# A minibinder at the surface of phosphopantetheine adenylyltransferase

The starting design was a 93-residue minibinder that set its strands and loops against helices and loops of phosphopantetheine adenylyltransferase from Eubacteriales. All complexes were modelled, and all binding outcomes were predicted from them rather than measured.

Target sequence: MKACIYPGSFDPITKGHMDIIGRARNLFPKVFVGVLNNPAKRNLFSVDKRIEMIRRAAAGMDGVEVVAFDGLLVELMKKLDCRIIIRGLRTGTDLELEQQLSVINGKLLPGAETVALLSKPETYFISSSAVRELIEFRADISDYVPKEVADMINGGNAK

Starting binder: GKEELEEEIKDVFDDIDNVEVEIKESELLPDVIMVNINDLDDDDPDEPPRAFLIEFPGLPPVVIEIDESLYNEDKIEKVEDLLEKYLEEKKSQ

Predicted structure:
Amino acid sequence: MKACIYPGSFDPITKGHMDIIGRARNLFPKVFVGVLNNPAKRNLFSVDKRIEMIRRAAAGMDGVEVVAFDGLLVELMKKLDCRIIIRGLRTGTDLELEQQLSVINGKLLPGAETVALLSKPETYFISSSAVRELIEFRADISDYVPKEVADMINGGNAK
Amino acid sequence: GKEELEEEIKDVFDDIDNVEVEIKESELLPDVIMVNINDLDDDDPDEPPRAFLIEFPGLPPVVIEIDESLYNEDKIEKVEDLLEKYLEEKKSQ
């Protein structure tokens, strides 16, 4: 079975990310969602919490598996025997940087290919950083993240 | 050692607060060394890093990933020089 991997920090996962996951699933029978565990980054949510959010959001989707990694993406890809990387593109600067990473990944793991999916008009402005700002101010996030994710984030404040 | 190298690389960015440097060796891709240079105050972890594959003759290849906010060509050149010197010294031990 052909598989792809969609890597990112997902802090938290957004409706924009879910759109890319769904479109990747239309192209490939198996989608790995690779959650980067980089302790040097200030993430709002722990890697375990981010994984749980994605799993709840994708619970109705067959062929989506969430995995964590903390080294090179190509190390995870070799372990999973996966050669296709899915990326979402929102800006032109992202394309330049993604091209650099694609060249490096192809050198480190022969046969690695990157497939870029352009963000749609209704989601291109949704970013995890914008969502994190809304969370900090306790603002409504329901338009930007899956319902299951919003419930997890808001659930600690229910009492 | 490795911790000394991380500190030397961090000093290249001494004009910027809250920089972290981490050097990792790959378990599944032997001889590849990864260097992460991160701005701890960067609040967009979904932005892709700028990346470089550095191949030194007769030495292990190095992948440098650096937060875009820290990227500077002169600083990267200094980091490359430090890495080459470290790897040459390690090879001769």

From the binder's strands, Arg50, Ala51, Leu53 and Val63 lay against a largely hydrophobic helical face that included target Leu97, Leu101, Ile104 and Leu108. One binder loop brought Ser26, Leu28 and Leu29 to target Glu75. A longer loop ran from Leu40, beside target Ala40, through Pro45, against target Arg132, to Pro48, on target Leu97.

## The loops facing target Glu75 and Arg42

Binder Leu29, which rested against target Val74 and Glu75, was replaced in Leu29Phe. The binder with this substitution was predicted to outbind the starting design. Phenylalanine kept both contacts and reached target Lys78, suggesting that the larger ring covered the helix more fully. Other contacts shifted too, including a new salt bridge from binder Asp41 to target Arg42. This variant became the parent sequence, the basis for further substitutions and comparisons until a better one replaced it.

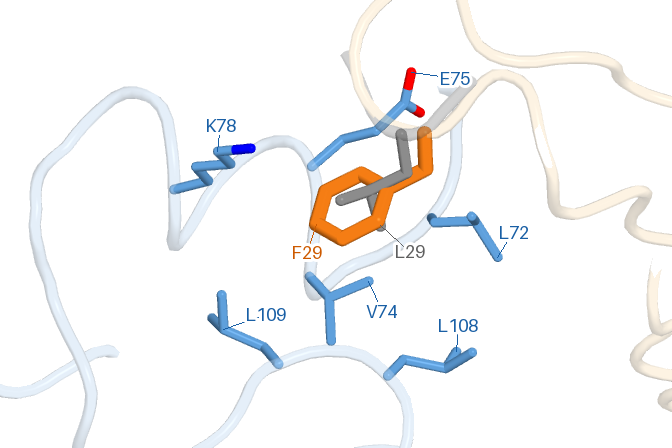
Leu29Phe is shown with the old side chain in gray, the new one in orange, and target residues including Val74, Glu75 and Lys78 in blue. Throughout, dashed lines are the polar contacts of just the one model drawn; the text counts only contacts that most of the models share.

Phe29Tyr added a hydroxyl to that ring, while the accompanying Asp46Tyr replaced a binder residue hydrogen-bonded to target His17 and the backbone of target Ser128. The computed verdict was that the pair strongly destabilized binding. No reliable pose emerged, and the effects of the two tyrosines could not be separated.

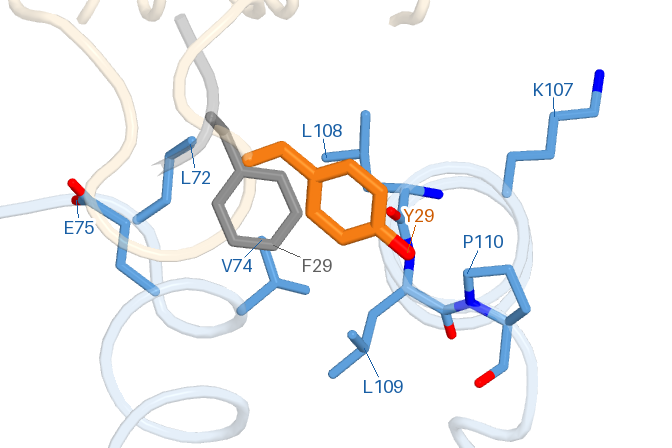
Phe29Tyr is overlaid on the parent's pose near target Val74, Glu75 and Leu108.

Asp44Leu removed a carboxylate from the binder's long loop, where it had formed a salt bridge with target Arg90. In the presence of leucine, predicted binding appeared diminished. The new residue lay against target Ser9, Lys41 and Asn43, with a backbone hydrogen bond to target Arg42, and its neighbors changed partners. The added packing apparently did not repay the lost charge pair and the rearrangement.

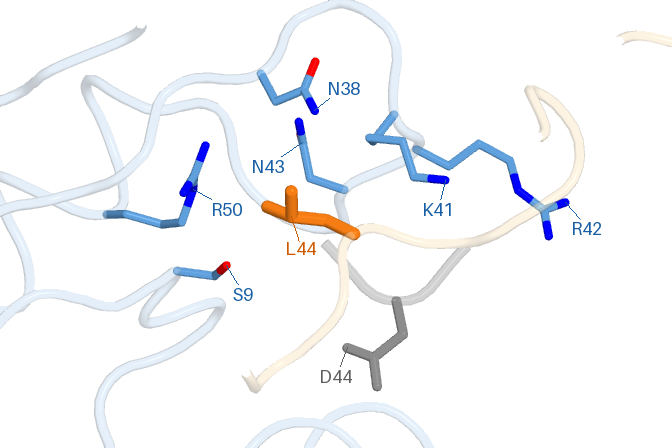
Asp44Leu is shown near target Ser9, Lys41, Arg42 and Asn43, with the old binder overlaid on the new pose.

Ser26His enlarged a binder loop residue that hydrogen-bonded to target Glu75. Predicted binding deteriorated sharply versus the parent sequence. The binder could not be placed with confidence, but an imidazole may have been too bulky to reproduce the bond made by serine's small hydroxyl.

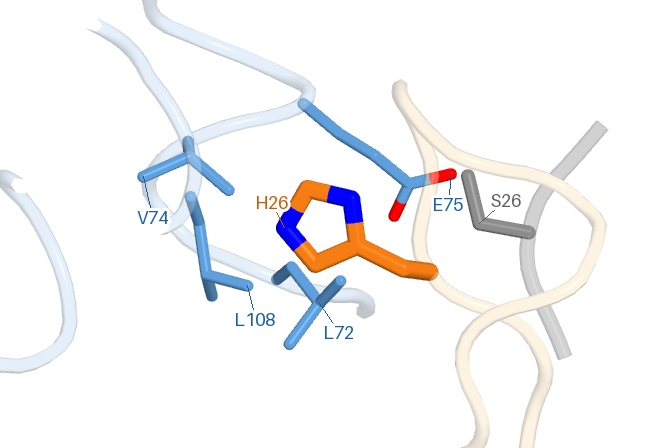
Ser26His is superimposed on the parent's pose beside target Leu72, Val74 and Glu75.

## The long loop and its surroundings

Binder Pro48, seated against target Asp94, Leu97 and Glu98, was exchanged in Pro48Lys. This variant was predicted to underperform the parent sequence. Lysine formed a salt bridge with target Glu98 but also approached the positively charged target Arg87. Repulsion, or more generally the loss of proline's backbone restraint, may have outweighed the new pairing.

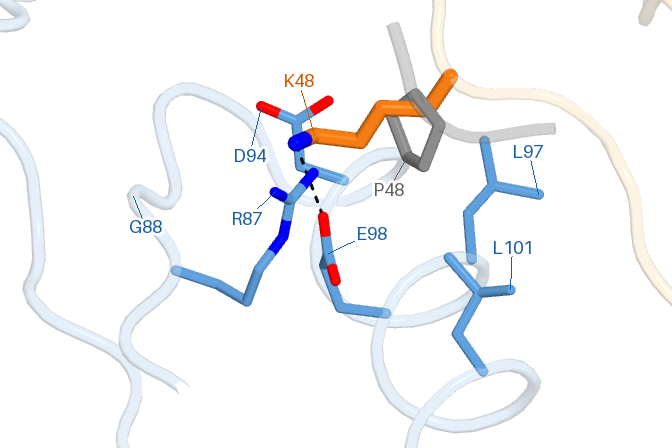
Pro48Lys is shown among target Arg87, Asp94, Leu97 and Glu98.

Asp42Asn and Asp46Tyr together neutralized two binder loop residues, the first paired with target Lys41 and the second bonded to target His17 and Ser128. The change was computed to destabilize binding. Its pose was uncertain, although a loss of charge complementarity was a plausible cause.

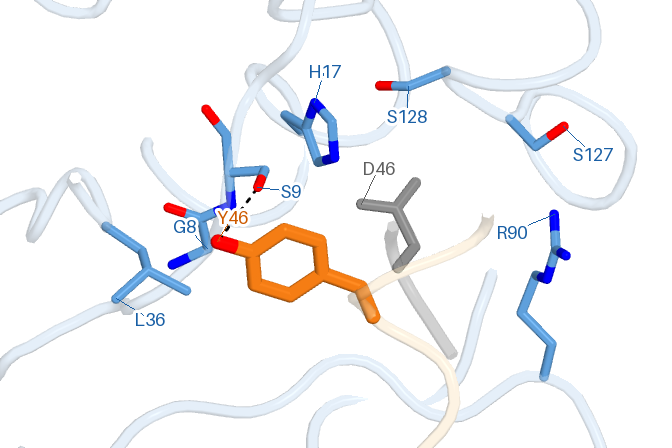
Asp46Tyr is shown near target His17, Arg90, Ser127 and Ser128.

Ser26Asp altered the binder's hydrogen-bond partner for target Glu75, and Pro49Ile simultaneously replaced a loop proline resting on target Leu101. With both present, modelled binding appeared weaker. Binder Asp26 put a negative charge beside target Glu75, Ile49 only grazed target Leu97, and binder Ala51 lost its contact with target Leu101. Both repulsion and looser packing may have contributed.

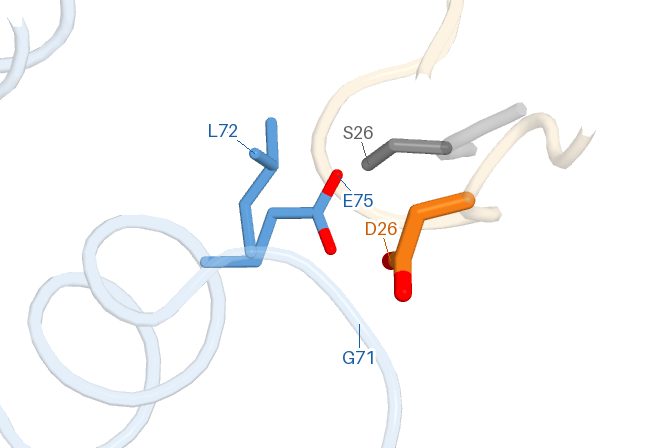
Ser26Asp is shown beside target Gly71, Leu72 and Glu75.

Another variant combined Asp46Tyr, at the contact with target His17 and Ser128, with Asp67Gln, which removed a binder loop charge paired with target Lys41. Predicted binding fell far below that of the parent sequence, and the model gave no dependable pose. Every variant containing Asp46Tyr had lost ground, which cast suspicion on it without isolating its effect.

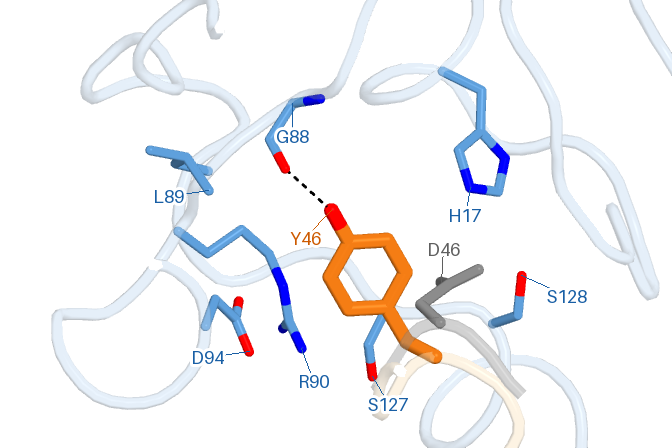
Asp46Tyr is shown with target His17, Arg90, Asp94 and Ser128.

## Around target Leu97 and Leu101

Arg50Glu and Glu68Tyr changed two binder residues near target Leu97: the strand arginine lay against it, while the loop glutamate only brushed it. The binder with this pair was predicted to underperform the parent sequence by a wide margin. Its contacts could not be established. Reversing the charge at position 50, near target Glu96, was one possible cause.

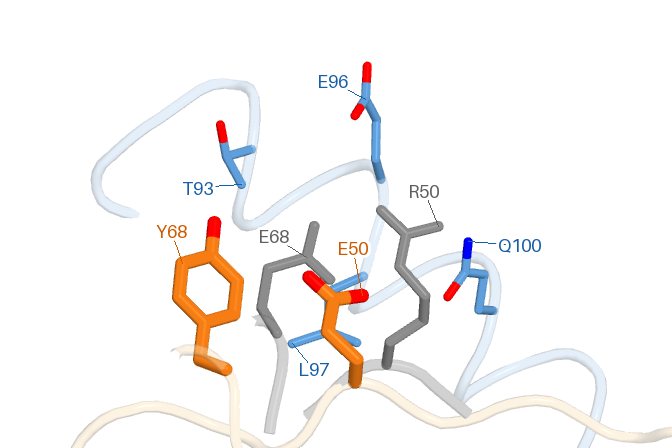
Arg50Glu and Glu68Tyr are shown near target Thr93, Glu96, Leu97 and Gln100.

Pro49Ala trimmed the binder proline that touched target Leu101. The computed verdict was a large destabilization of binding, with no trustworthy pose. Since isoleucine had also failed to keep this contact, the proline's ring shape and backbone restraint probably mattered more than hydrophobicity alone.

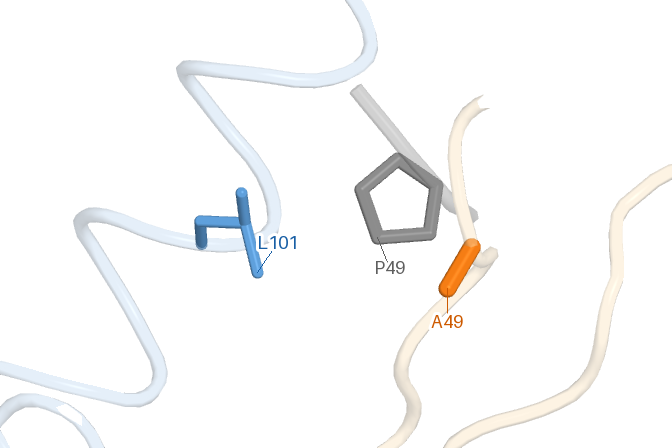
Pro49Ala is shown beside target Leu101.

Pro48Leu and Pro49Ile replaced both binder prolines, which together covered target Asp94, Leu97, Glu98 and Leu101. In their presence, predicted binding appeared diminished. Leu48 retained only target Leu97, which Ile49 scarcely reached. The branched side chains seemed to fit the helix less well, and a new salt bridge from binder Asp46 to target Arg90 apparently did not compensate.

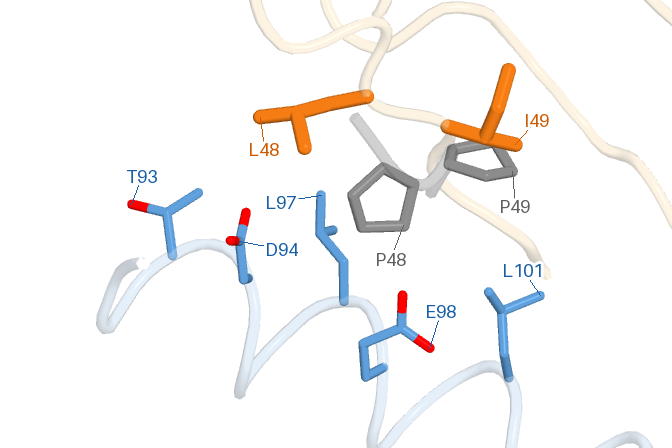
Pro48Leu and Pro49Ile are shown against target Asp94, Leu97, Glu98 and Leu101.

Phe29His put a more polar ring where the binder met target Val74, Glu75 and Lys78, while Asp46Ser shortened the partner of target His17 and Ser128. Modelled binding deteriorated greatly versus the parent sequence, and the pose was unresolved. Poorer nonpolar packing, the missing carboxylate or both could have been responsible.

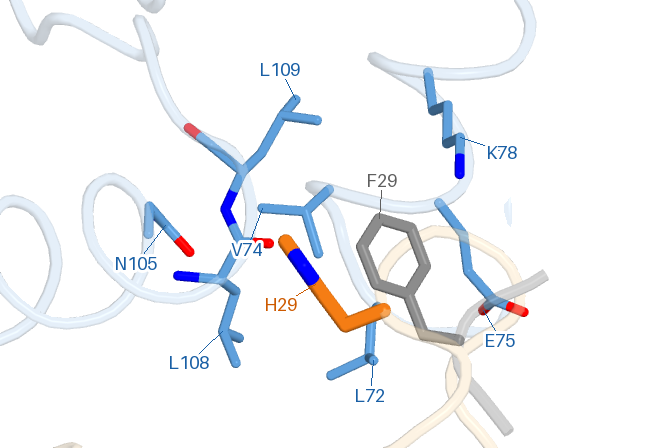
Phe29His is overlaid on the parent's pose near target Val74, Glu75, Lys78 and Leu108.

Arg50Leu placed a purely nonpolar side chain at the binder strand position touching target Leu97. This variant was predicted to bind far less well than the parent sequence and had no credible pose. Together with the glutamate variant, it suggested a need for arginine's long reach or positive charge beside this partly acidic helix.

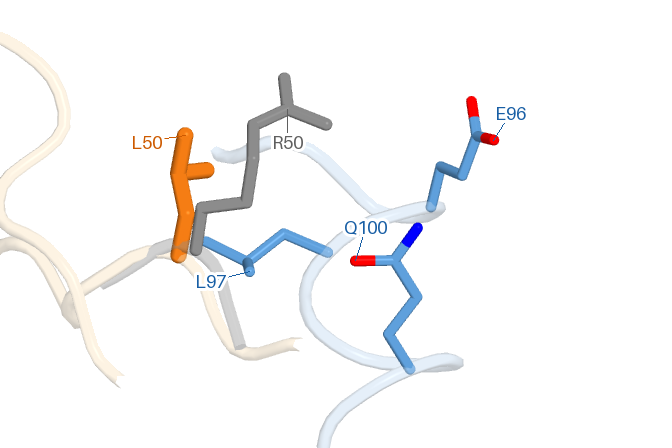
Arg50Leu is shown with target Glu96, Leu97 and Gln100.

## The interface rim and the long loop

Glu27Gly and Glu55Asp shortened two binder loop residues that made only glancing contact with target Glu75 and Lys107, respectively. The pair was computed to stabilize binding and was carried into the parent sequence. Gly27 still barely reached target Glu75, and Asp55 had no persistent partner. Elsewhere, binder Phe29 gained contact with target Leu108 and Leu109, and binder Asn38 hydrogen-bonded to the target's own Asn38. Less repulsion near target Glu75 or a more pliable loop might have helped, but neither substitution could be credited alone.

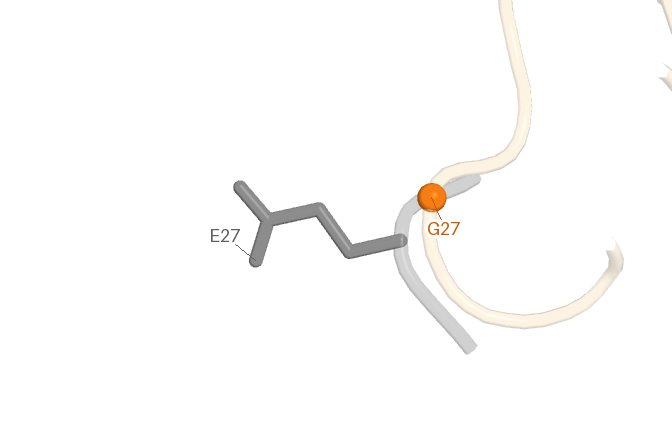
Glu27Gly is shown with no target residue close enough to be drawn.

Glu20Ala and Glu22Tyr changed the binder's first strand, where the glutamates lay against target Ala40 and Pro39, respectively. In their presence, predicted binding appeared greatly enhanced, and both joined the parent sequence. The new residues kept the same partners. Binder Asn36 gained a hydrogen bond to target Asn38, and the backbone of binder Gly27 gained one to target Glu75, although binder Phe29 withdrew from target Val74, Glu75 and Leu108. A methyl group and an aromatic ring probably suited the nonpolar alanine and proline better than two carboxylates had, though their separate contributions were unknown.

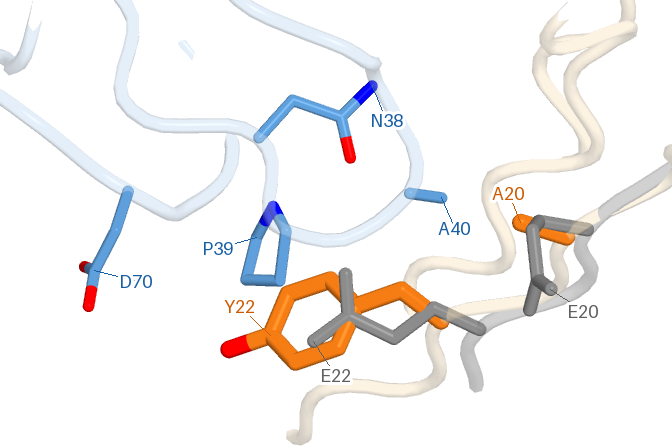
Glu20Ala and Glu22Tyr are shown near target Asn38, Pro39, Ala40 and Asp70.

Pro48Leu, now made alone, replaced the binder proline lying on target Asp94, Leu97 and Glu98. Predicted binding deteriorated versus the parent sequence. Leucine kept those partners, but hydrogen bonds from binder Asp46 to target His17 and from binder Asn36 to target Asn38 disappeared. As with lysine, the result suggested that proline helped hold the surrounding loop in shape.

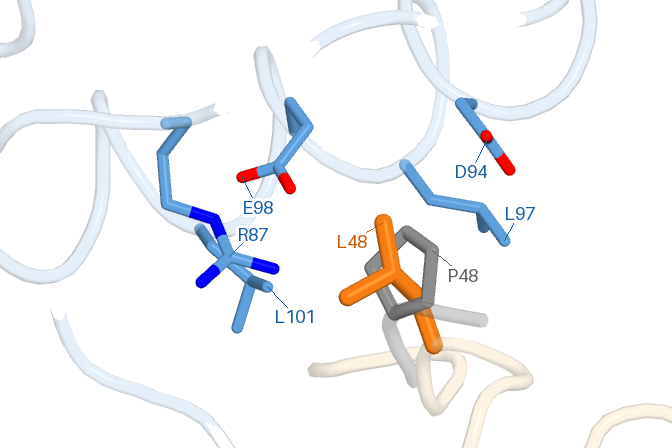
Pro48Leu is shown among target Arg87, Asp94, Leu97, Glu98 and Leu101.

## The interface as a whole

The best design carried Glu20Ala, Glu22Tyr, Glu27Gly, Leu29Phe and Glu55Asp. It was predicted to bind far better than the starting design, with a confidently modelled interface.

Final binder: GKEELEEEIKDVFDDIDNVAVYIKESGLFPDVIMVNINDLDDDDPDEPPRAFLIDFPGLPPVVIEIDESLYNEDKIEKVEDLLEKYLEEKKSQ

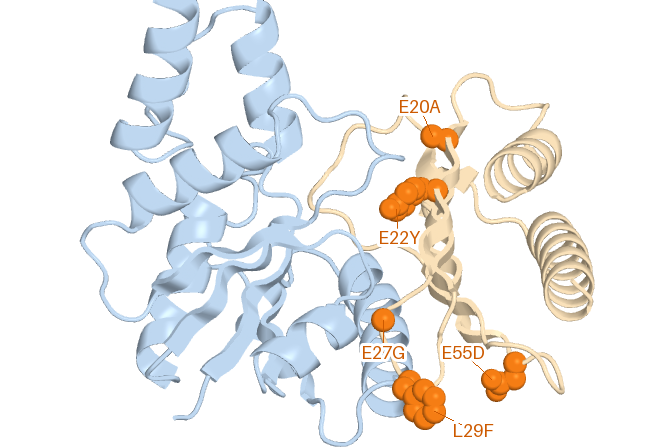
The final complex is shown with the target in pale blue, the binder in pale orange and the substituted side chains as orange spheres.

The predictions favored a nonpolar center, with binder Val32, Met34, Ala51, Leu53 and Val63 covering target Leu72, Leu101, Ile104 and Leu108, although these positions were never varied. Beside it they favored prolines at binder positions 48 and 49, arginine at 50, and an acidic long loop retaining Asp44 and probably Asp46. At the rim they preferred alanine and tyrosine together at 20 and 22, and glycine at 27 with aspartate at 55. Small, neutral Ser26 and aromatic Phe29 were favored when tested, though neither remained among the final design's main contacts.

The changes to avoid, by these predictions, were replacing either proline or Arg50, stripping carboxylates from the long loop, and putting bulk, or perhaps negative charge, at position 26 beside target Glu75.